Researcher: The target is the uncharacterized Archaeoglobus fulgidus protein AF_1993, possibly one domain of it: NYYYEANYDKELVAYDEGVFNDRVHFTSELLGPGTYRIIAGGTGIVEDIEIIDRSGNVVAKHEDTTNLLYGSSNSFVVRVNYAPPNPGEEYEATIEIYRYVEK

The starting minibinder is: SKVRITIKIEADSPEEAKKLLEEILKFALELARKLGITVLYRIKIEDGTIEIEIFVEAEDPEVAREFAKKIEQLAREIADQMGVKVEITIEVE

The two are predicted to dock like this:
């Protein structure tokens, strides 16, 4: 629905999925400078999406969305933290990360 | 020094909002490169509005302040030229 995405090609740079019954996290490879769409999904709880700099410091934490449009002028790592909806309950977790490139 | 620049863009068309956003980001990234600083940004898109939050941390408070001032000046200048409404907030920590 939004025009911003209509004017960019999106390159899938990370994808993972799994079934879990405990807290888990996904940590990306080091991503280069640019604008990224980070989509955390599944049937579990997405607790937060963290942005980590090259030195390993958490420089941003997002608890208010599972579909984050984020970028940096430098390299960074994305870490997504998942939890079961109920203690011990089996759940699906998915992560998709796209890099935006000009058409 | 940490500075957060929030720019809310309200435009008559999605294309105008996108154009202003792209000009702001292009300038911010180039300025960050020239100043040797890292900038982080989050883009929020809602019906009829685009909001960008730009975060900068620099050891020299003057550099962070100069960055924020230049981004604000550019955003207001282009918004005026395009006839697009912007609301800009600068927060210093």

How does it sit?

Modeller: Every structure and outcome here is predicted, with no binding measurements involved. The binder's second strand pairs with the target through backbone hydrogen bonds, from Val39, Tyr41 and Ile43 to target Ser73, Gly71 and Leu69. Its first helix lies against target Tyr3, Tyr4, Asn7 and Tyr8.

Researcher: Binder Leu21 touches target Tyr4, and Leu40 touches target Val59, Tyr70 and Ser72. Briefly: Leu21→Phe/Leu40→Arg and binding?

Modeller: Predicted to impair it slightly. Phe21 still meets Tyr4, but Arg40 leaves Ser72, and binder Tyr41 loses its hydrogen bond to target Gly34. Either mutation could be responsible.

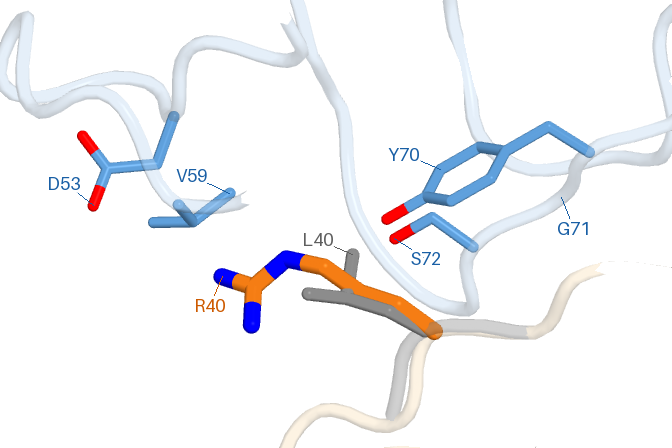
Leu40→Arg near target Val59, Tyr70 and Ser72, with the old side chain gray, the new orange and target residues blue. Each close-up shows one of several predicted models, with close polar atoms joined by dashes; the text counts only contacts that most of the models share.

Researcher: Binder Glu22 hydrogen-bonds to target Tyr8. Does Glu22→Arg/Leu40→Arg disrupt association?

Modeller: Yes, slightly, in the prediction. Arg22 only grazes Tyr8, and Tyr41 again loses its bond to Gly34. Those missing hydrogen bonds may account for the cost.

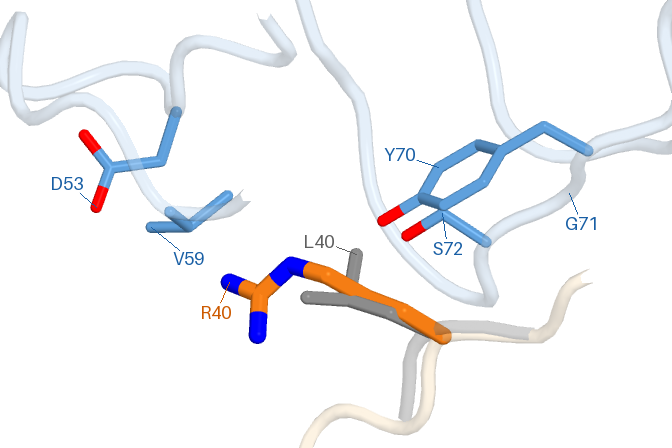
Leu40→Arg beside target Asp53, Val59 and Tyr70.

Researcher: Binder Val39 bonds through its backbone to target Ser73. Is the Val39→Ile/Leu40→Arg mutant worth synthesizing for tighter binding?

Modeller: Likely, for a slight predicted gain; it becomes the parent sequence. Ile39 adds a backbone hydrogen bond to target Ser72, Arg40 bonds to target Tyr70, and the Gly34 bond survives. Each may help, though neither mutation is isolated.

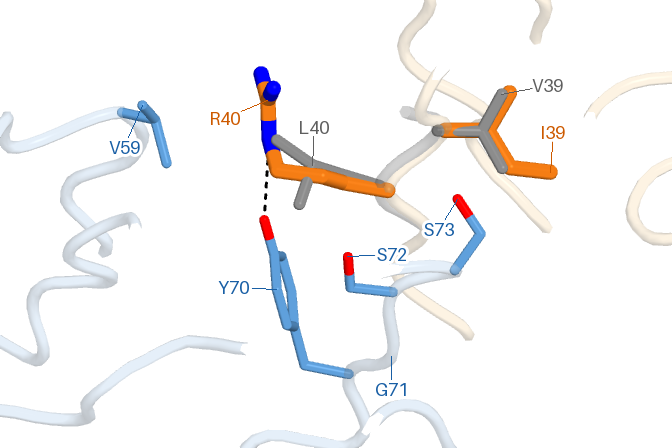
Val39→Ile/Leu40→Arg with target Val59, Tyr70, Ser72 and Ser73.

Researcher: Binder Ile39 now holds target Ser72 and Ser73, while Glu57 has no stable target contact. Say we engineered Ile39→Val/Glu57→Ile. Gain, loss, or no real change?

Modeller: A slight computed loss. Ile57 stays off the target, so the likelier causes are the lost Ser72 bond and binder Ile45 leaving target Asn1.

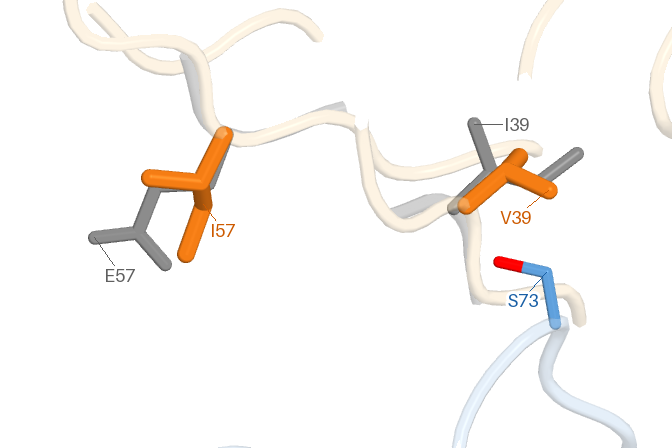
Ile39→Val/Glu57→Ile, shown with target Ser73.

Researcher: Back to binder Leu21, against target Tyr4. Briefly: Leu21→Met/Ile39→Val and binding?

Modeller: Slightly impaired, as modelled. Met21 keeps the Tyr4 contact, while Val39 again gives up the Ser72 bond, which may matter in this parent sequence.

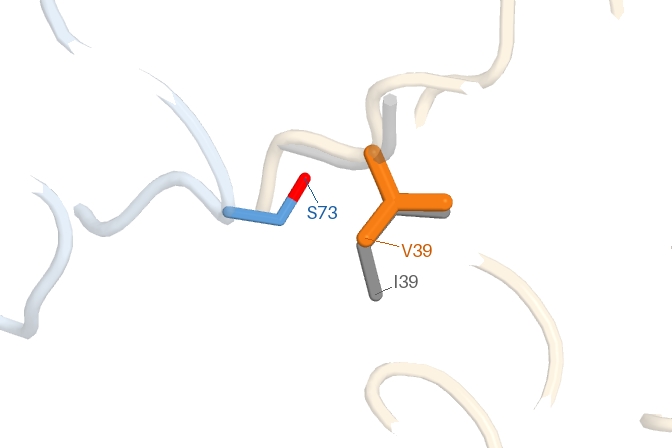
Ile39→Val beside target Ser73.

Researcher: Binder Asp47, in a loop, and Thr49, on the third strand, make no lasting target contact. Does Ile39→Val/Asp47→Asn/Thr49→Lys disrupt association?

Modeller: Yes, predicted association suffers greatly. Neither Asn47 nor Lys49 engages the target. The Ser72 bond goes and binder Ile50 leaves target Tyr3, but these contacts hardly explain so large a drop.

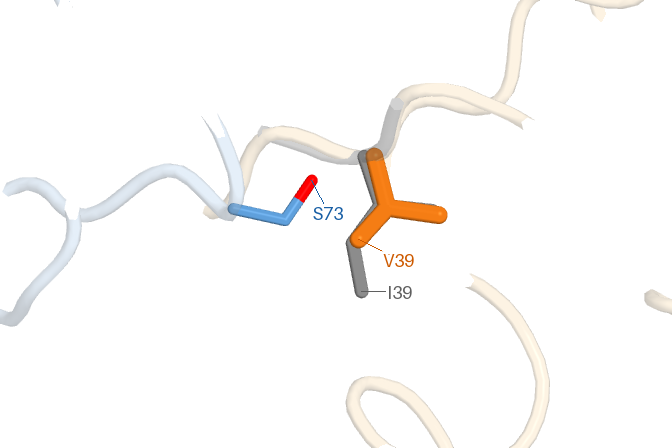
Ile39→Val with target Ser73.

Researcher: In the binder's first helix, Lys18 rests on target Asn7 and Tyr8, while Lys19 and Lys26 lack steady target partners. Is Lys18→Leu/Lys19→Arg/Lys26→Arg/Ile39→Val worth synthesizing?

Modeller: Yes, it is expected to bind better, and becomes the parent sequence. Leu18 lies against target Tyr3, Tyr4 and Asn7. A nonpolar side chain plausibly suits those rings enough to outweigh losing the Ser72 bond, though the arginines could also contribute.

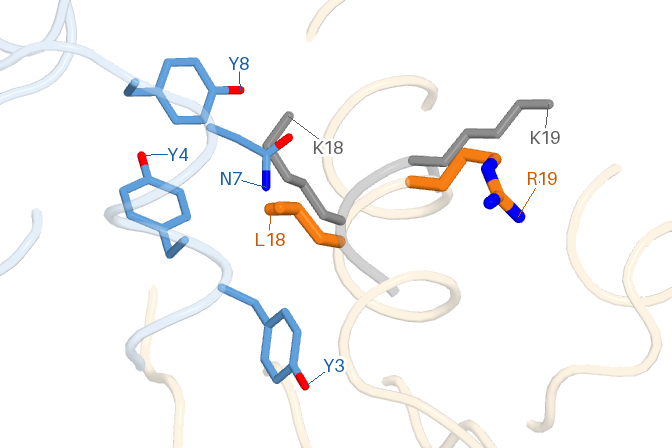
Lys18→Leu/Lys19→Arg with target Tyr3, Tyr4, Asn7 and Tyr8.

Researcher: Binder Thr38 hydrogen-bonds to target Asn74, next to Val39's pairing with Ser73. With Thr38→Ile/Val39→Ile, is it gain, loss, or no real change?

Modeller: No real predicted change, so the parent sequence stays. Ile38 touches Asn74 without the hydrogen bond, suggesting that bond is dispensable. Ile39 adds no Ser72 bond here.

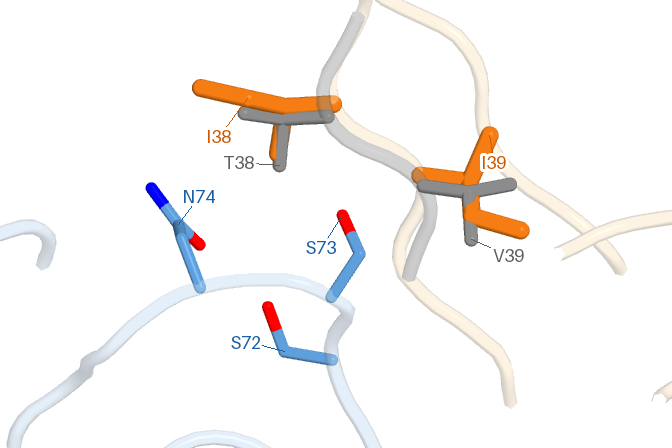
Thr38→Ile/Val39→Ile beside target Ser72, Ser73 and Asn74.

Researcher: Binder Ile43 both pairs with and packs against target Leu69. Briefly: Ile43→Thr and binding?

Modeller: Severely impaired in the prediction, which no longer places the binder reliably. Threonine could make the same backbone bond, so the larger nonpolar side chain probably matters, for covering Leu69 or supporting the binder's fold.

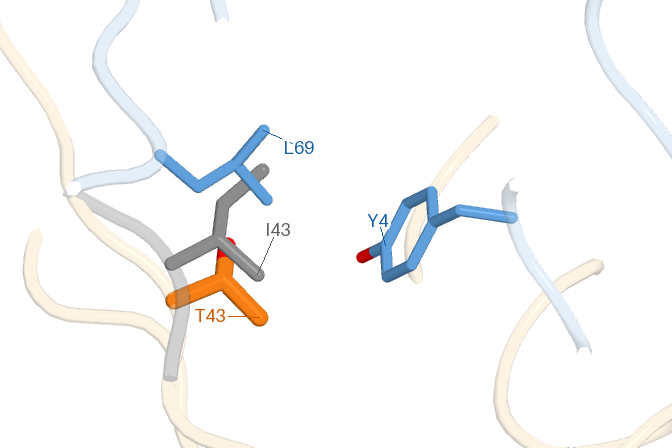
Ile43→Thr with target Tyr4 and Leu69.

Researcher: Binder Leu18 touches target Tyr3, Tyr4 and Asn7; Ile50 currently has no steady target contact. Does Leu18→Phe/Ile50→Phe disrupt association?

Modeller: No, modelled association is slightly promoted, and both mutations carry forward. Phe18 keeps those partners and Phe50 reaches Tyr3. Binder Ile43 also gains Tyr4, and Tyr41 bonds to target Gly34. Aromatic rings may fill the space around the target's tyrosines better.

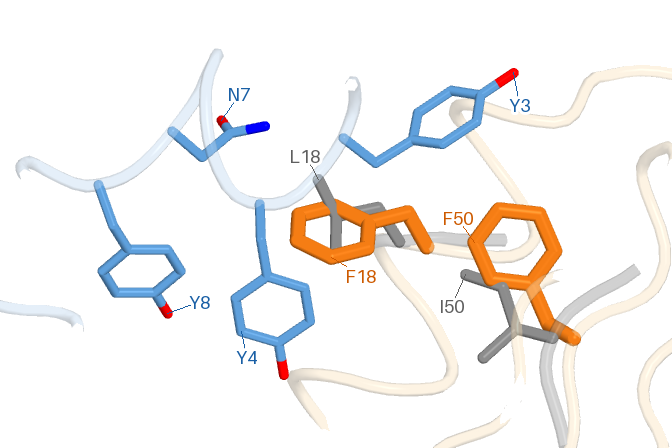
Leu18→Phe/Ile50→Phe with target Tyr3, Tyr4, Asn7 and Tyr8.

Researcher: Binder Thr38 still bonds to target Asn74, and Thr49 sits off the interface. Is Thr38→Phe/Thr49→Arg worth synthesizing?

Modeller: Probably not; predicted binding looks unchanged. Phe38 leans on Asn74 and Arg49 finds no target partner. Binder Arg40 gains hydrogen bonds to target Val59 and Tyr70 while Arg42 loses its bond to target His62, so the shifts may cancel.

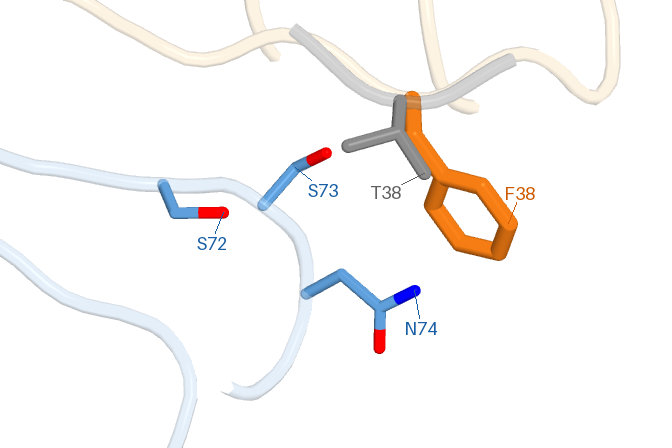
Thr38→Phe beside target Ser72, Ser73 and Asn74.

Researcher: Binder Val39 pairs with target Ser73, while Tyr41 pairs with target Gly71 and hydrogen-bonds to Gly34 and Thr35. Say we engineered Val39→Asn/Tyr41→Leu. Gain, loss, or no real change?

Modeller: A large predicted loss, with no trustworthy binding arrangement. Leucine lacks tyrosine's ring and hydroxyl, and asparagine suits a strand less than valine does. Either could undermine the pairing.

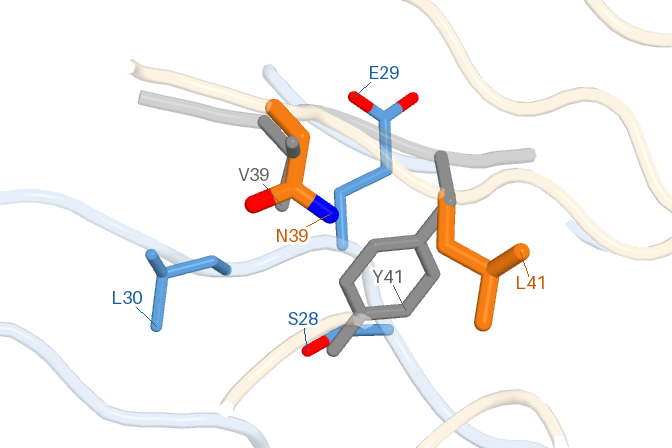
Val39→Asn/Tyr41→Leu, with the old binder laid onto the new pose, near target Ser28, Glu29 and Leu30.

Researcher: Binder Phe18 and Phe50 share target Tyr3, and Leu29 touches target Ser73. Briefly: Phe18→Leu/Leu29→Phe/Phe50→Ile and binding?

Modeller: Computed to impair it slightly. Phe29 adds target Ser72, but Leu18 misses target Asn7, Ile50 leaves Tyr3, and binder Ile43 and Ile45 lose tyrosine contacts. That fits a modest benefit from the phenylalanine pair.

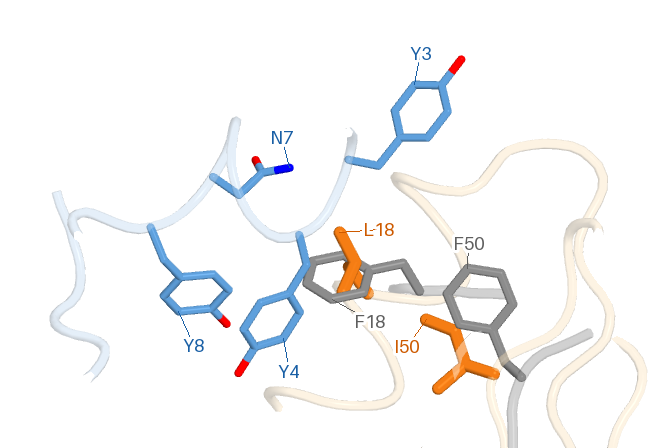
Phe18→Leu/Phe50→Ile with target Tyr3, Tyr4, Asn7 and Tyr8.

Researcher: Binder Arg33 has no regular target contact, whereas Thr38 and Val39 bond to target Asn74 and Ser73. Does Arg33→Tyr/Thr38→Ile/Val39→Ile disrupt association?

Modeller: No, predicted association is essentially unaffected, and the parent sequence stands. Tyr33 remains unengaged. Ile38 touches Asn74 without bonding, perhaps offset by Ile39's backbone bond to target Ser72.

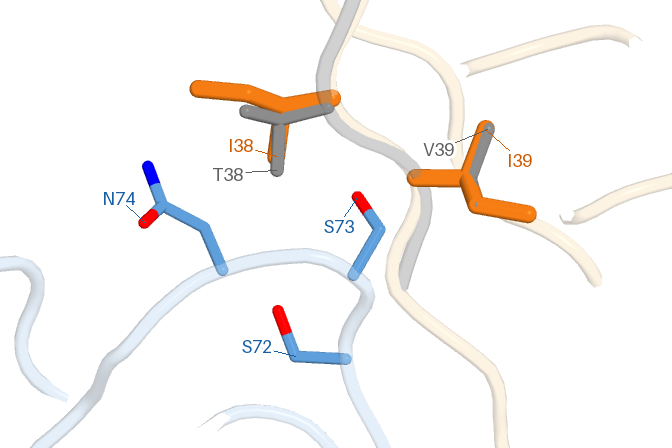
Thr38→Ile/Val39→Ile near target Ser72, Ser73 and Asn74.

Researcher: At those same Asn74 and Ser73 contacts, is the Thr38→Met/Val39→Ile mutant worth synthesizing?

Modeller: Probably not; expected binding is about the same. Met38 trades the Asn74 hydrogen bond for packing, while Ile39 bonds to target Ser72 and Arg40 to target Tyr70. Extra hydrogen bonds here apparently guarantee no gain.

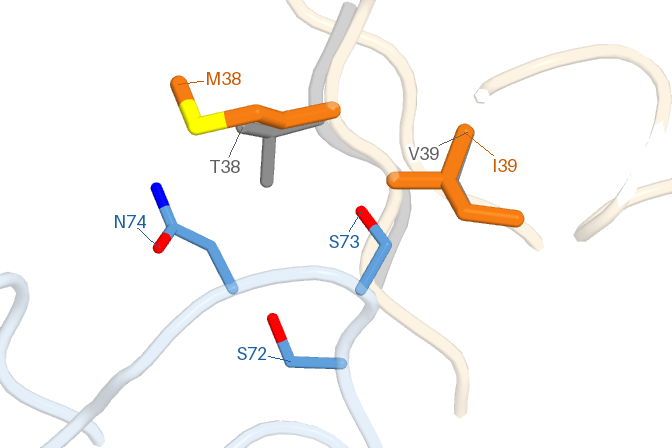
Thr38→Met/Val39→Ile near target Ser72, Ser73 and Asn74.

Researcher: Which design is best overall?

Modeller: The one carrying Lys18→Phe/Lys19→Arg/Lys26→Arg/Leu40→Arg/Ile50→Phe, with a confidently modelled interface and far better predicted binding than the start: SKVRITIKIEADSPEEAFRLLEEILRFALELARKLGITVRYRIKIEDGTFEIEIFVEAEDPEVAREFAKKIEQLAREIADQMGVKVEITIEVE

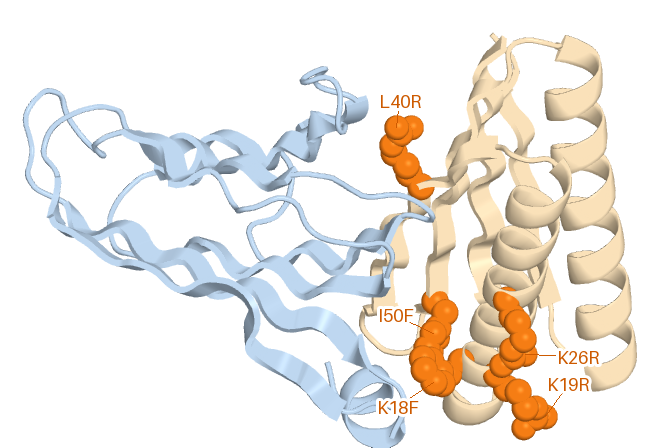
The final complex, target pale blue and binder pale orange, with side chains that differ from the start as orange spheres.

Researcher: What does this target want from a binder?

Modeller: The predictions favor a strand paired along target Leu69 to Ser73. On the binder, that means valine or isoleucine at 39, tyrosine at 41 reaching target Gly34 and Thr35, and nonpolar isoleucine at 43. Binder Arg42 forms a salt bridge with target Asp64, though no mutant tests it, and Arg40 fits over target Val59 and Tyr70 without a demonstrated benefit of its own.

They also favor nonpolar bulk around target Tyr3 and Tyr4, with a slight preference for phenylalanines together at binder 18 and 50, and keeping binder Glu22 bonded to target Tyr8. Binder position 38 tolerates larger nonpolar residues. They argue most strongly against Ile43→Thr, Val39→Asn/Tyr41→Leu and, for unclear reasons, the mutant containing Asp47→Asn/Thr49→Lys.